Nanobody substitutions against an Aquimarina DUF1579 protein

The target is a DUF1579 domain-containing protein from Aquimarina.

Target sequence: MKTLHTVLVLIFVGFGCSQTIAQESIDHKYKEFNFWIGEWNVYKHNTDSIVGRSKIESIIDNKVIKETYHSTTSKYHGTSLNKYNPRIDQWEQFWVDNSGLTLHIAGNLEEGEMILQNEVITKKEVLLNKIKWQKNSNHTVRQTWYQSTDKGKNWVIVFDGDYKPVKKN

Starting nanobody, numbered sequentially along the chain: QVKLQESGGGLVQPGESLTLSCAVSVRIFSNLDYGWYRQAPGKQREMVASINSSGSTDYLDSVKGRFTVSRDNTKNTVKLQMNSLKPEDTAIYYCNAILEDKLGEENYWGQGTQVTVSS

All structures and binding effects here are computed, and however plausible they look, none has been measured.

1. S53Y/K102H is predicted to be very harmful relative to the starting design. In that design, K102 in the binder's CDR3 makes a salt bridge to target E67, hydrogen bonds to Q143, Y163 and Y69, and lies against Y69, Y76, W95 and F159. S53 in CDR2 only grazes target S99. The variant has no reliable modelled pose. Histidine lacks lysine's reach and dependable charge, a likely problem, though the tyrosine may contribute.

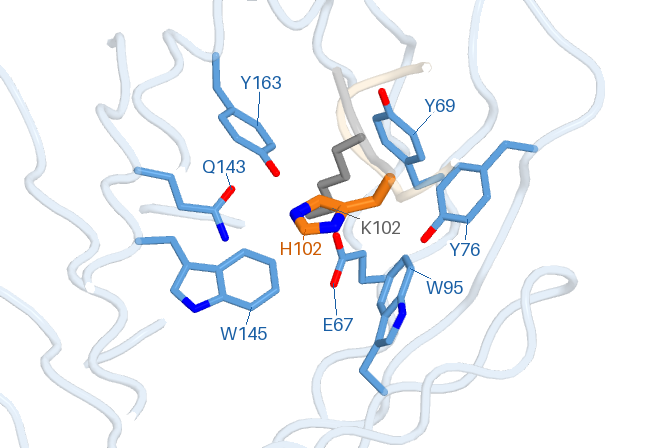
K102H near target E67, Y69, W95, Q143 and Y163, with the old side chain gray, the new one orange and target residues blue. Throughout, dashed lines are the polar contacts of just the one model drawn; a bond that most other predictions lack is treated as absent in the text.

2. S30V/D101S comes out ahead in the prediction and becomes the reference. In CDR1, S30 hardly reaches target S99, whereas valine sits against target L101, a sensible hydrophobic pairing. In CDR3, serine keeps only the aspartate's faint contact with target Y76. Binder N31 also gains a backbone hydrogen bond to target S99, and binder E100 a hydrogen bond to target S74. Either substitution could be responsible for the gain.

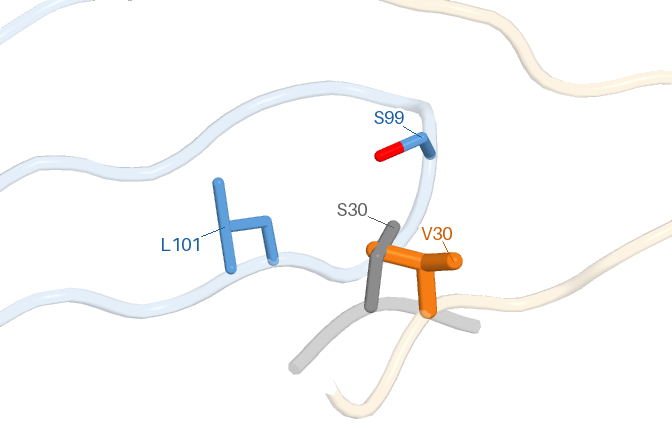
S30V beside target S99 and L101.

3. R27S/I28S/K102M gives a predicted loss. R27 in CDR1 has only glancing contacts, as does its replacement, but S28 gives up the isoleucine's packing against target L101, L127 and W145. M102 keeps the backbone bond to target Y69 and much of the aromatic packing, yet has no charged tip for E67, Q143 or Y163. Both the missing hydrophobic bulk and the missing amine are plausible causes.

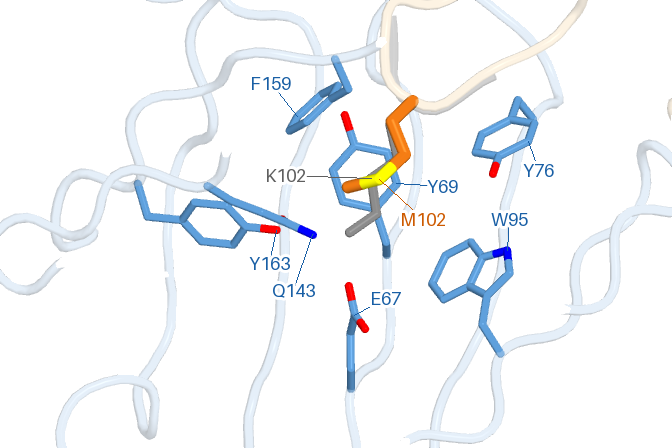
K102M among target E67, Y69, Y76, W95, Q143, F159 and Y163.

4. S53R is predicted to be tolerated, with no real change, so the reference stays. The serine has no consistent partner here, while arginine reaches the backbone of target N98 and forms a hydrogen bond. Meanwhile, binder E100 loses its bond to target S74, so the two changes may roughly cancel.

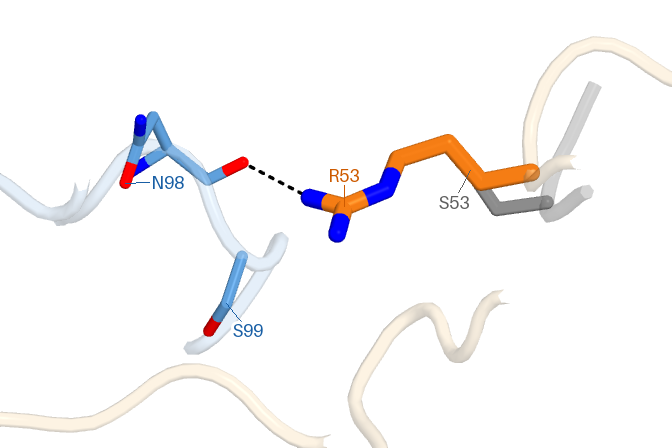
S53R next to target N98 and S99.

5. L32Y/Y34F/S53R is predicted to be advantageous, and all three substitutions enter the reference. CDR1 positions 32 and 34 have no lasting target contact before or after, and R53 merely brushes target S99 and L101. The pose shifts, however: binder I28 settles against target Q147 and V156, V30 trades target L101 for L127, and N31 loses its backbone bond to target S99. Since S53R alone is neutral, the changes at 32 and 34 probably matter indirectly, perhaps by reshaping CDR1.

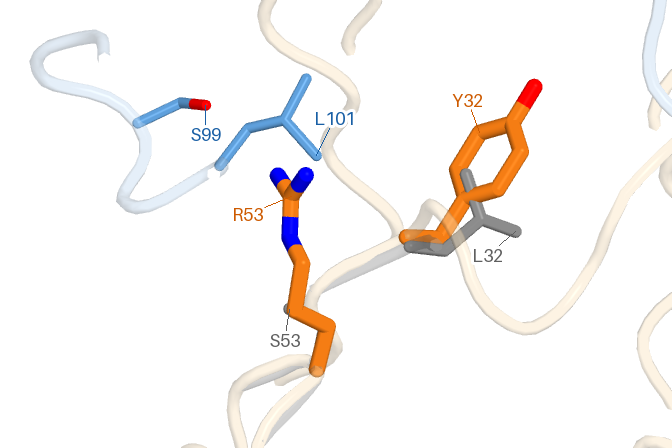
S53R and L32Y with target S99 and L101, the old binder laid onto the new pose.

6. For R27Y/L103F, the predicted effect is strongly negative. In the reference, R27 rests on target V156, and L103 in CDR3 fits against target V51 and F159. The variant cannot be placed with confidence, so there are no new contacts to compare. A rigid ring may fit poorly in place of either flexible side chain.

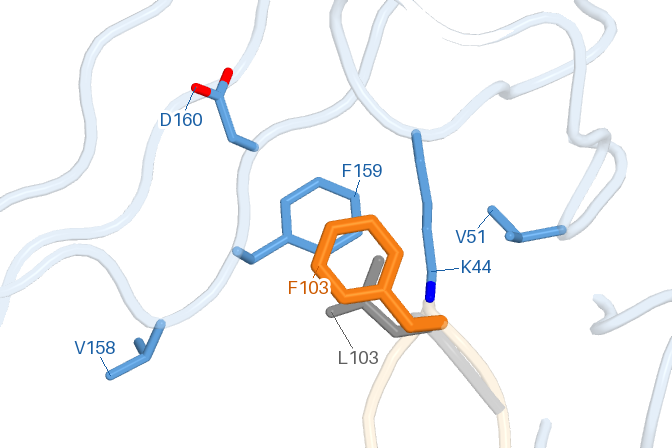
L103F near target K44, V51, V158, F159 and D160.

7. S101R/L103V/G104P falls far behind in the prediction. Of these CDR3 residues, L103 provides the firm contact, with target V51 and F159, while S101 skims target Y76 and G104 skims S71, T73 and S74. No dependable pose emerges. Arginine adds bulk, valine shortens the hydrophobic reach and proline restricts the backbone, any of which could upset the loop.

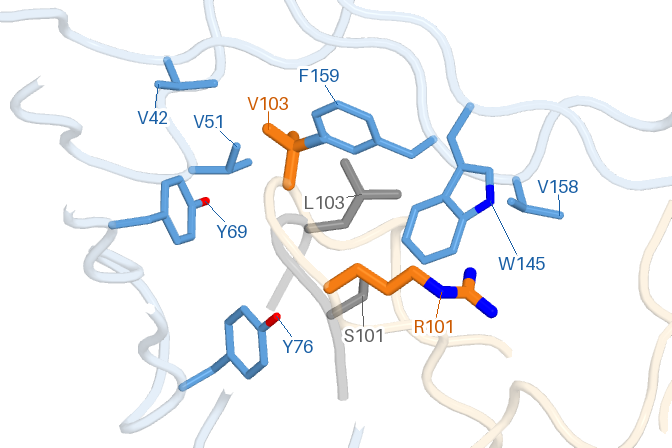
L103V and S101R with target V51, Y69, Y76, W145, V158 and F159.

8. R53E/S101Q/G104R brings a large predicted loss. E53 drops the arginine's light contacts with target S99 and L101, and Q101, like the serine, touches the target only faintly. R104 leaves the glycine's spot near target S71, T73 and S74 to lie against W145, V158 and F159. The pose moves, and the backbone bond from binder K102 switches from target Y69 to Y76. The new packing apparently cannot make up for a displaced CDR3.

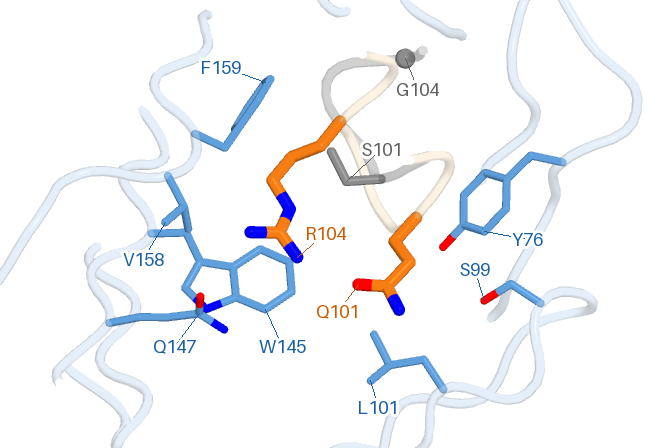
G104R and S101Q with target Y76, S99, L101, W145, V158 and F159, the old binder laid onto the new pose.

9. E100I/S101L is predicted to be severely damaging. Binder position 100 exchanges contact with target S99 for Y76, the new leucine goes beyond the serine's slight touch on Y76 to meet target W145 and V158, and binder L103 adds target K44. These look like reasonable hydrophobic pairings, so the contacts do not explain the result.

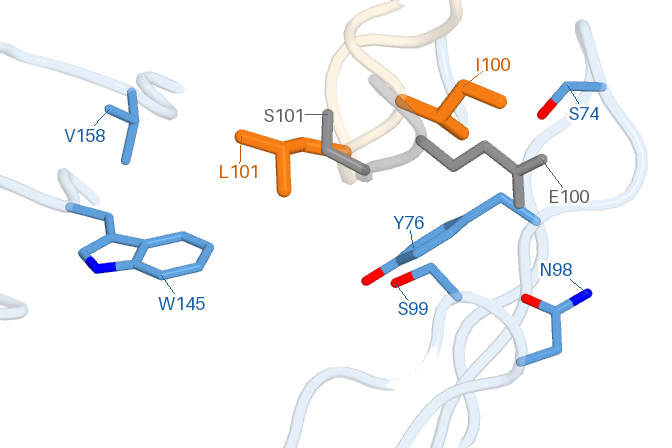
E100I and S101L near target Y76, S99, W145 and V158.

10. I28V/N31G/R53G comes out well behind in the prediction. Valine retains just a trace of the isoleucine's contact with target Q147 and none with V156. G31 loses the asparagine's hydrogen bond to Q147, and G53 no longer reaches target S99 or L101. Binder V30 also leaves target L127, and framework N73 leaves target E125. Trimming these side chains seems to loosen this whole side of the interface.

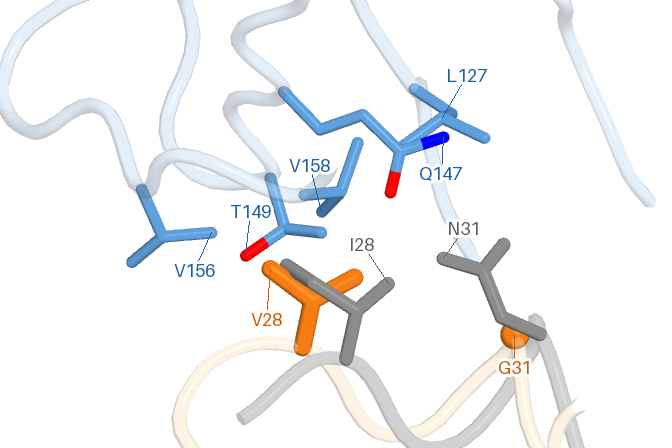
I28V and N31G beside target L127, Q147, T149, V156 and V158.

11. D33S is predicted to be helpful and is carried into the reference. The CDR1 aspartate has no stable target contact, and serine only just reaches target S99. The larger change is in CDR2, where N52 and R53 close against target S99 and R53 forms a backbone-to-backbone hydrogen bond with it. A smaller, uncharged residue at 33 probably lets this target loop approach. That appears to outweigh the contacts lost between binder I28, V30 and N73 and target V156, L127 and E125, respectively.

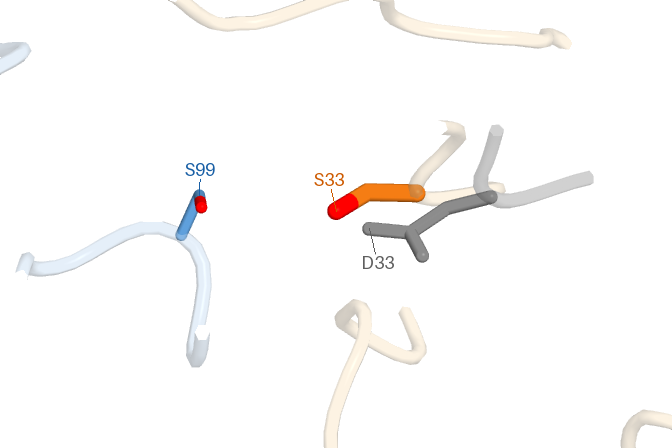
D33S next to target S99.

12. I28F/S33D is a large predicted loss. I28 lies against target L127, Q147 and T149, while phenylalanine keeps the last two and trades L127 for V156 and V158. The restored aspartate grazes target S99 much as serine does, but the CDR2 packing and backbone bond to S99 disappear. Undoing D33S likely explains part of the loss, leaving the ring's own effect uncertain.

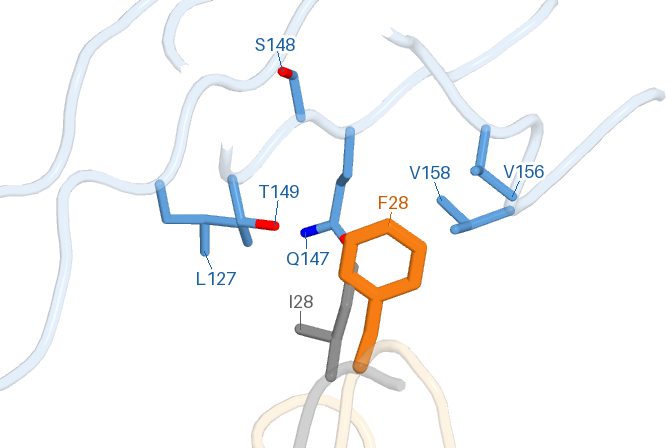
I28F among target L127, Q147, T149, V156 and V158.

13. E105D is predicted to be harmless but offers no clear gain, and it is not kept. The shorter CDR3 side chain sits more firmly against target S74, which the glutamate only skims, and contact with target Y76 passes from binder E100 to K102. With the charge preserved, side-chain length seems to matter little here.

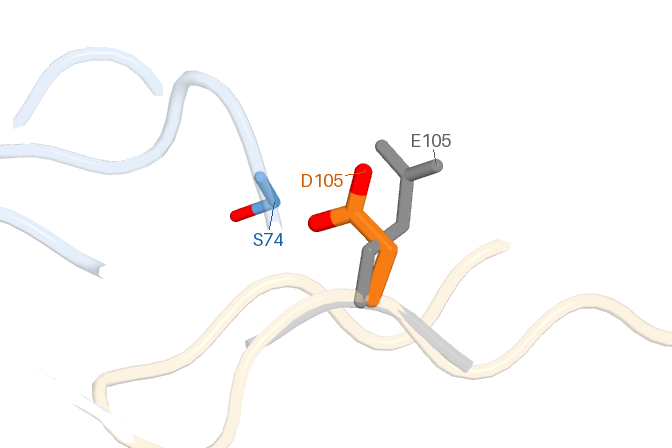
E105D beside target S74.

14. I28L/N31D/L103M is predicted to be very harmful, conservative as each substitution looks. L28 holds target L127 but lets go of Q147 and T149. D31, lacking the amide's hydrogen-bond donor, loses the bond to target Q147, although binder R27 picks one up. M103 keeps target K44 and F159 but misses V51. Exact shape and bonding pattern seem to count, though the loss cannot be pinned on one position.

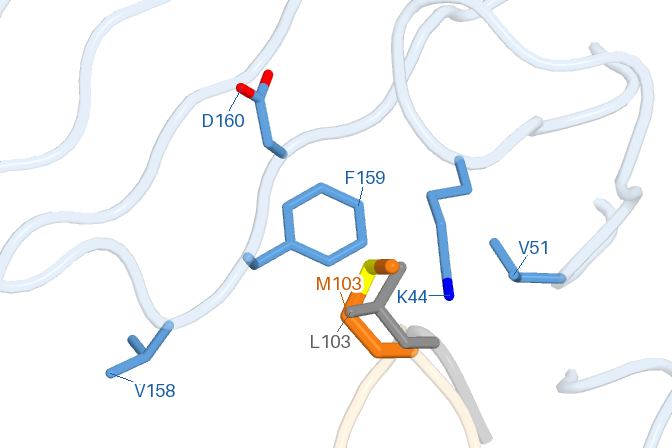
L103M near target K44, V51, V158, F159 and D160.

15. With N31Y/R53F/L103D, the predicted effect is heavily negative. Y31 swaps the hydrogen bond to target Q147 for contact with target L101. F53 lies against target S99 and G100 but lacks the backbone bond that R53 makes to S99. D103 keeps only target F159, losing K44 and V51. A carboxylate is probably a poor match for that largely hydrophobic patch, and the lost hydrogen bonds may add to the cost.

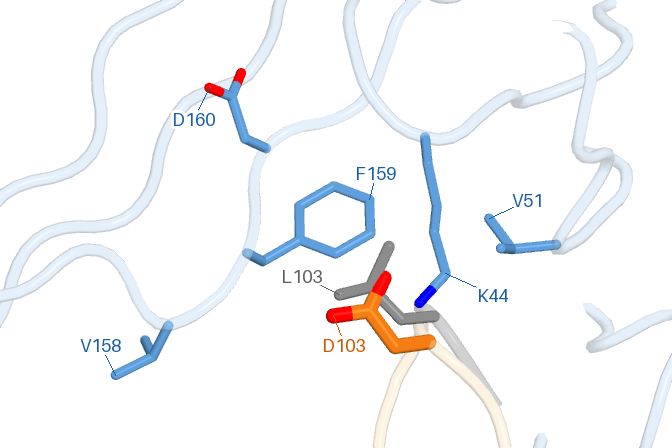
L103D with target K44, V51, V158, F159 and D160.

16. I28A/S54N comes out behind in the prediction. Alanine replaces the isoleucine's packing against target L127, Q147 and T149 with weak touches on Q147, V156 and V158. In CDR2, N54 is looser against target G100 than serine is. Binder R53 trades its backbone bond to target S99 for another hydrogen bond to that residue, and framework N76 loses its bond to target K124. Both substituted sites appear to fit less snugly.

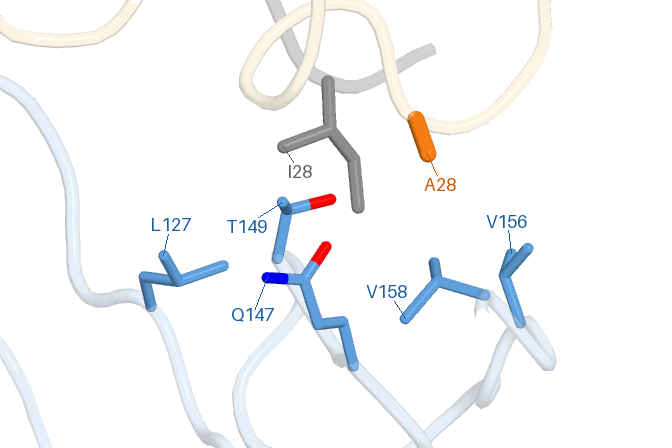
I28A among target L127, Q147, T149, V156 and V158.

17. N31W/L103F/G104Q is predicted to be highly damaging. W31 gives up the bond to target Q147 to lie against L101 and W145. F103 leaves target K44 and V51 for a site involving V42, Q143, F159 and Y163. Q104 moves away from target S71, T73 and S74, bonding to the backbone of V158 and meeting F159. The new contacts look substantial, but they suggest a CDR3 pushed out of its preferred arrangement.

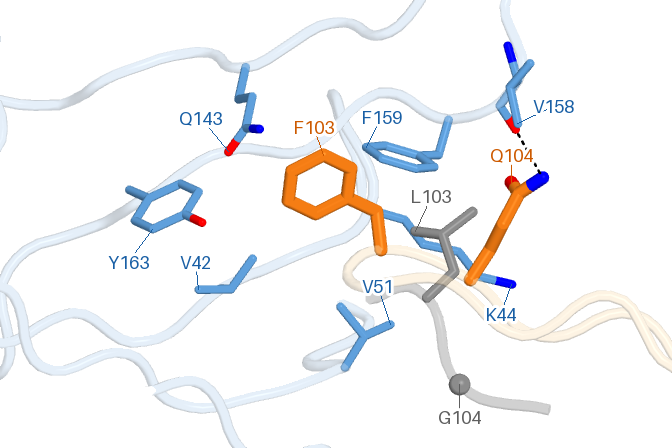
L103F and G104Q with target V42, K44, V51, Q143, V158, F159 and Y163.

18. G104D produces a large predicted loss. Glycine passes lightly over target S71, T73 and S74, whereas aspartate forms a salt bridge with target K44. That attractive contact does not explain the outcome. Since proline, arginine and glutamine here also appear only in losing variants, the loop probably needs glycine's small size or backbone freedom.

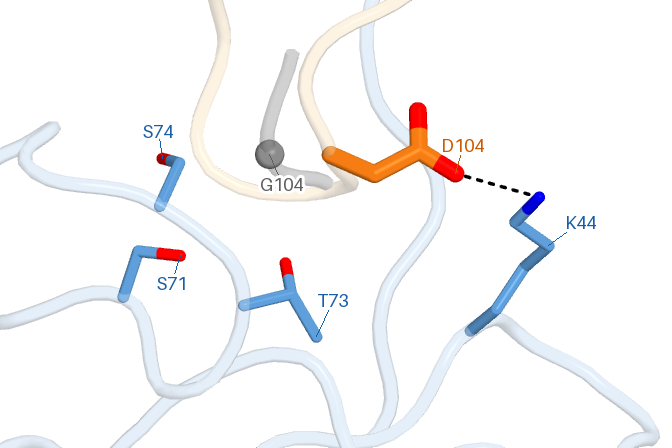
G104D near target K44, S71, T73 and S74.

The best design overall is variant 11, which carries S30V/L32Y/D33S/Y34F/S53R/D101S. It is predicted to be far ahead of the start and has a confidently modelled interface.

Final sequence: QVKLQESGGGLVQPGESLTLSCAVSVRIFVNYSFGWYRQAPGKQREMVASINRSGSTDYLDSVKGRFTVSRDNTKNTVKLQMNSLKPEDTAIYYCNAILESKLGEENYWGQGTQVTVSS

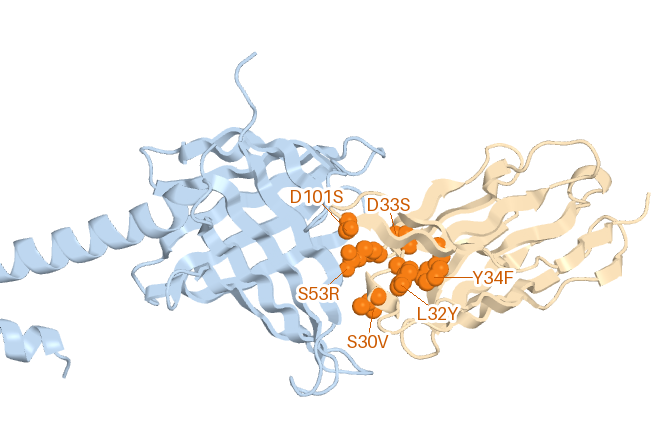
The final complex, with the target pale blue, the binder pale orange and the side chains that differ from the start as orange spheres.

For this target, the predictions favor a CDR3 built on K102, L103 and G104. Lysine supplies a long chain to lie among target Y69, W95 and F159, with a charged tip for E67, Q143 and Y163. Leucine suits the patch formed by target K44, V51 and F159, and glycine probably lets the loop take the required shape. Binder E100, against target Y76 and S99, and a small residue at 101 complete the favored loop.

In CDR1, the predictions favor isoleucine at 28 against target L127, Q147 and T149, and asparagine at 31 to bond with Q147. Serine is preferred to aspartate at 33, apparently allowing binder N52, R53 and S54 to close on the target loop from S99 to L101. V30, Y32 and F34 are worth keeping, though none is tested alone.

The clearest things to avoid are a side chain at 104 and a return to aspartate at 33. Replacing binder I28, N31, K102 or L103, or enlarging S101, also accompanies a predicted loss every time, although always alongside other substitutions. Extra bulk or a new salt bridge does not reliably improve predicted binding here, while a residue that hardly meets the target can help, probably by positioning the ones that do.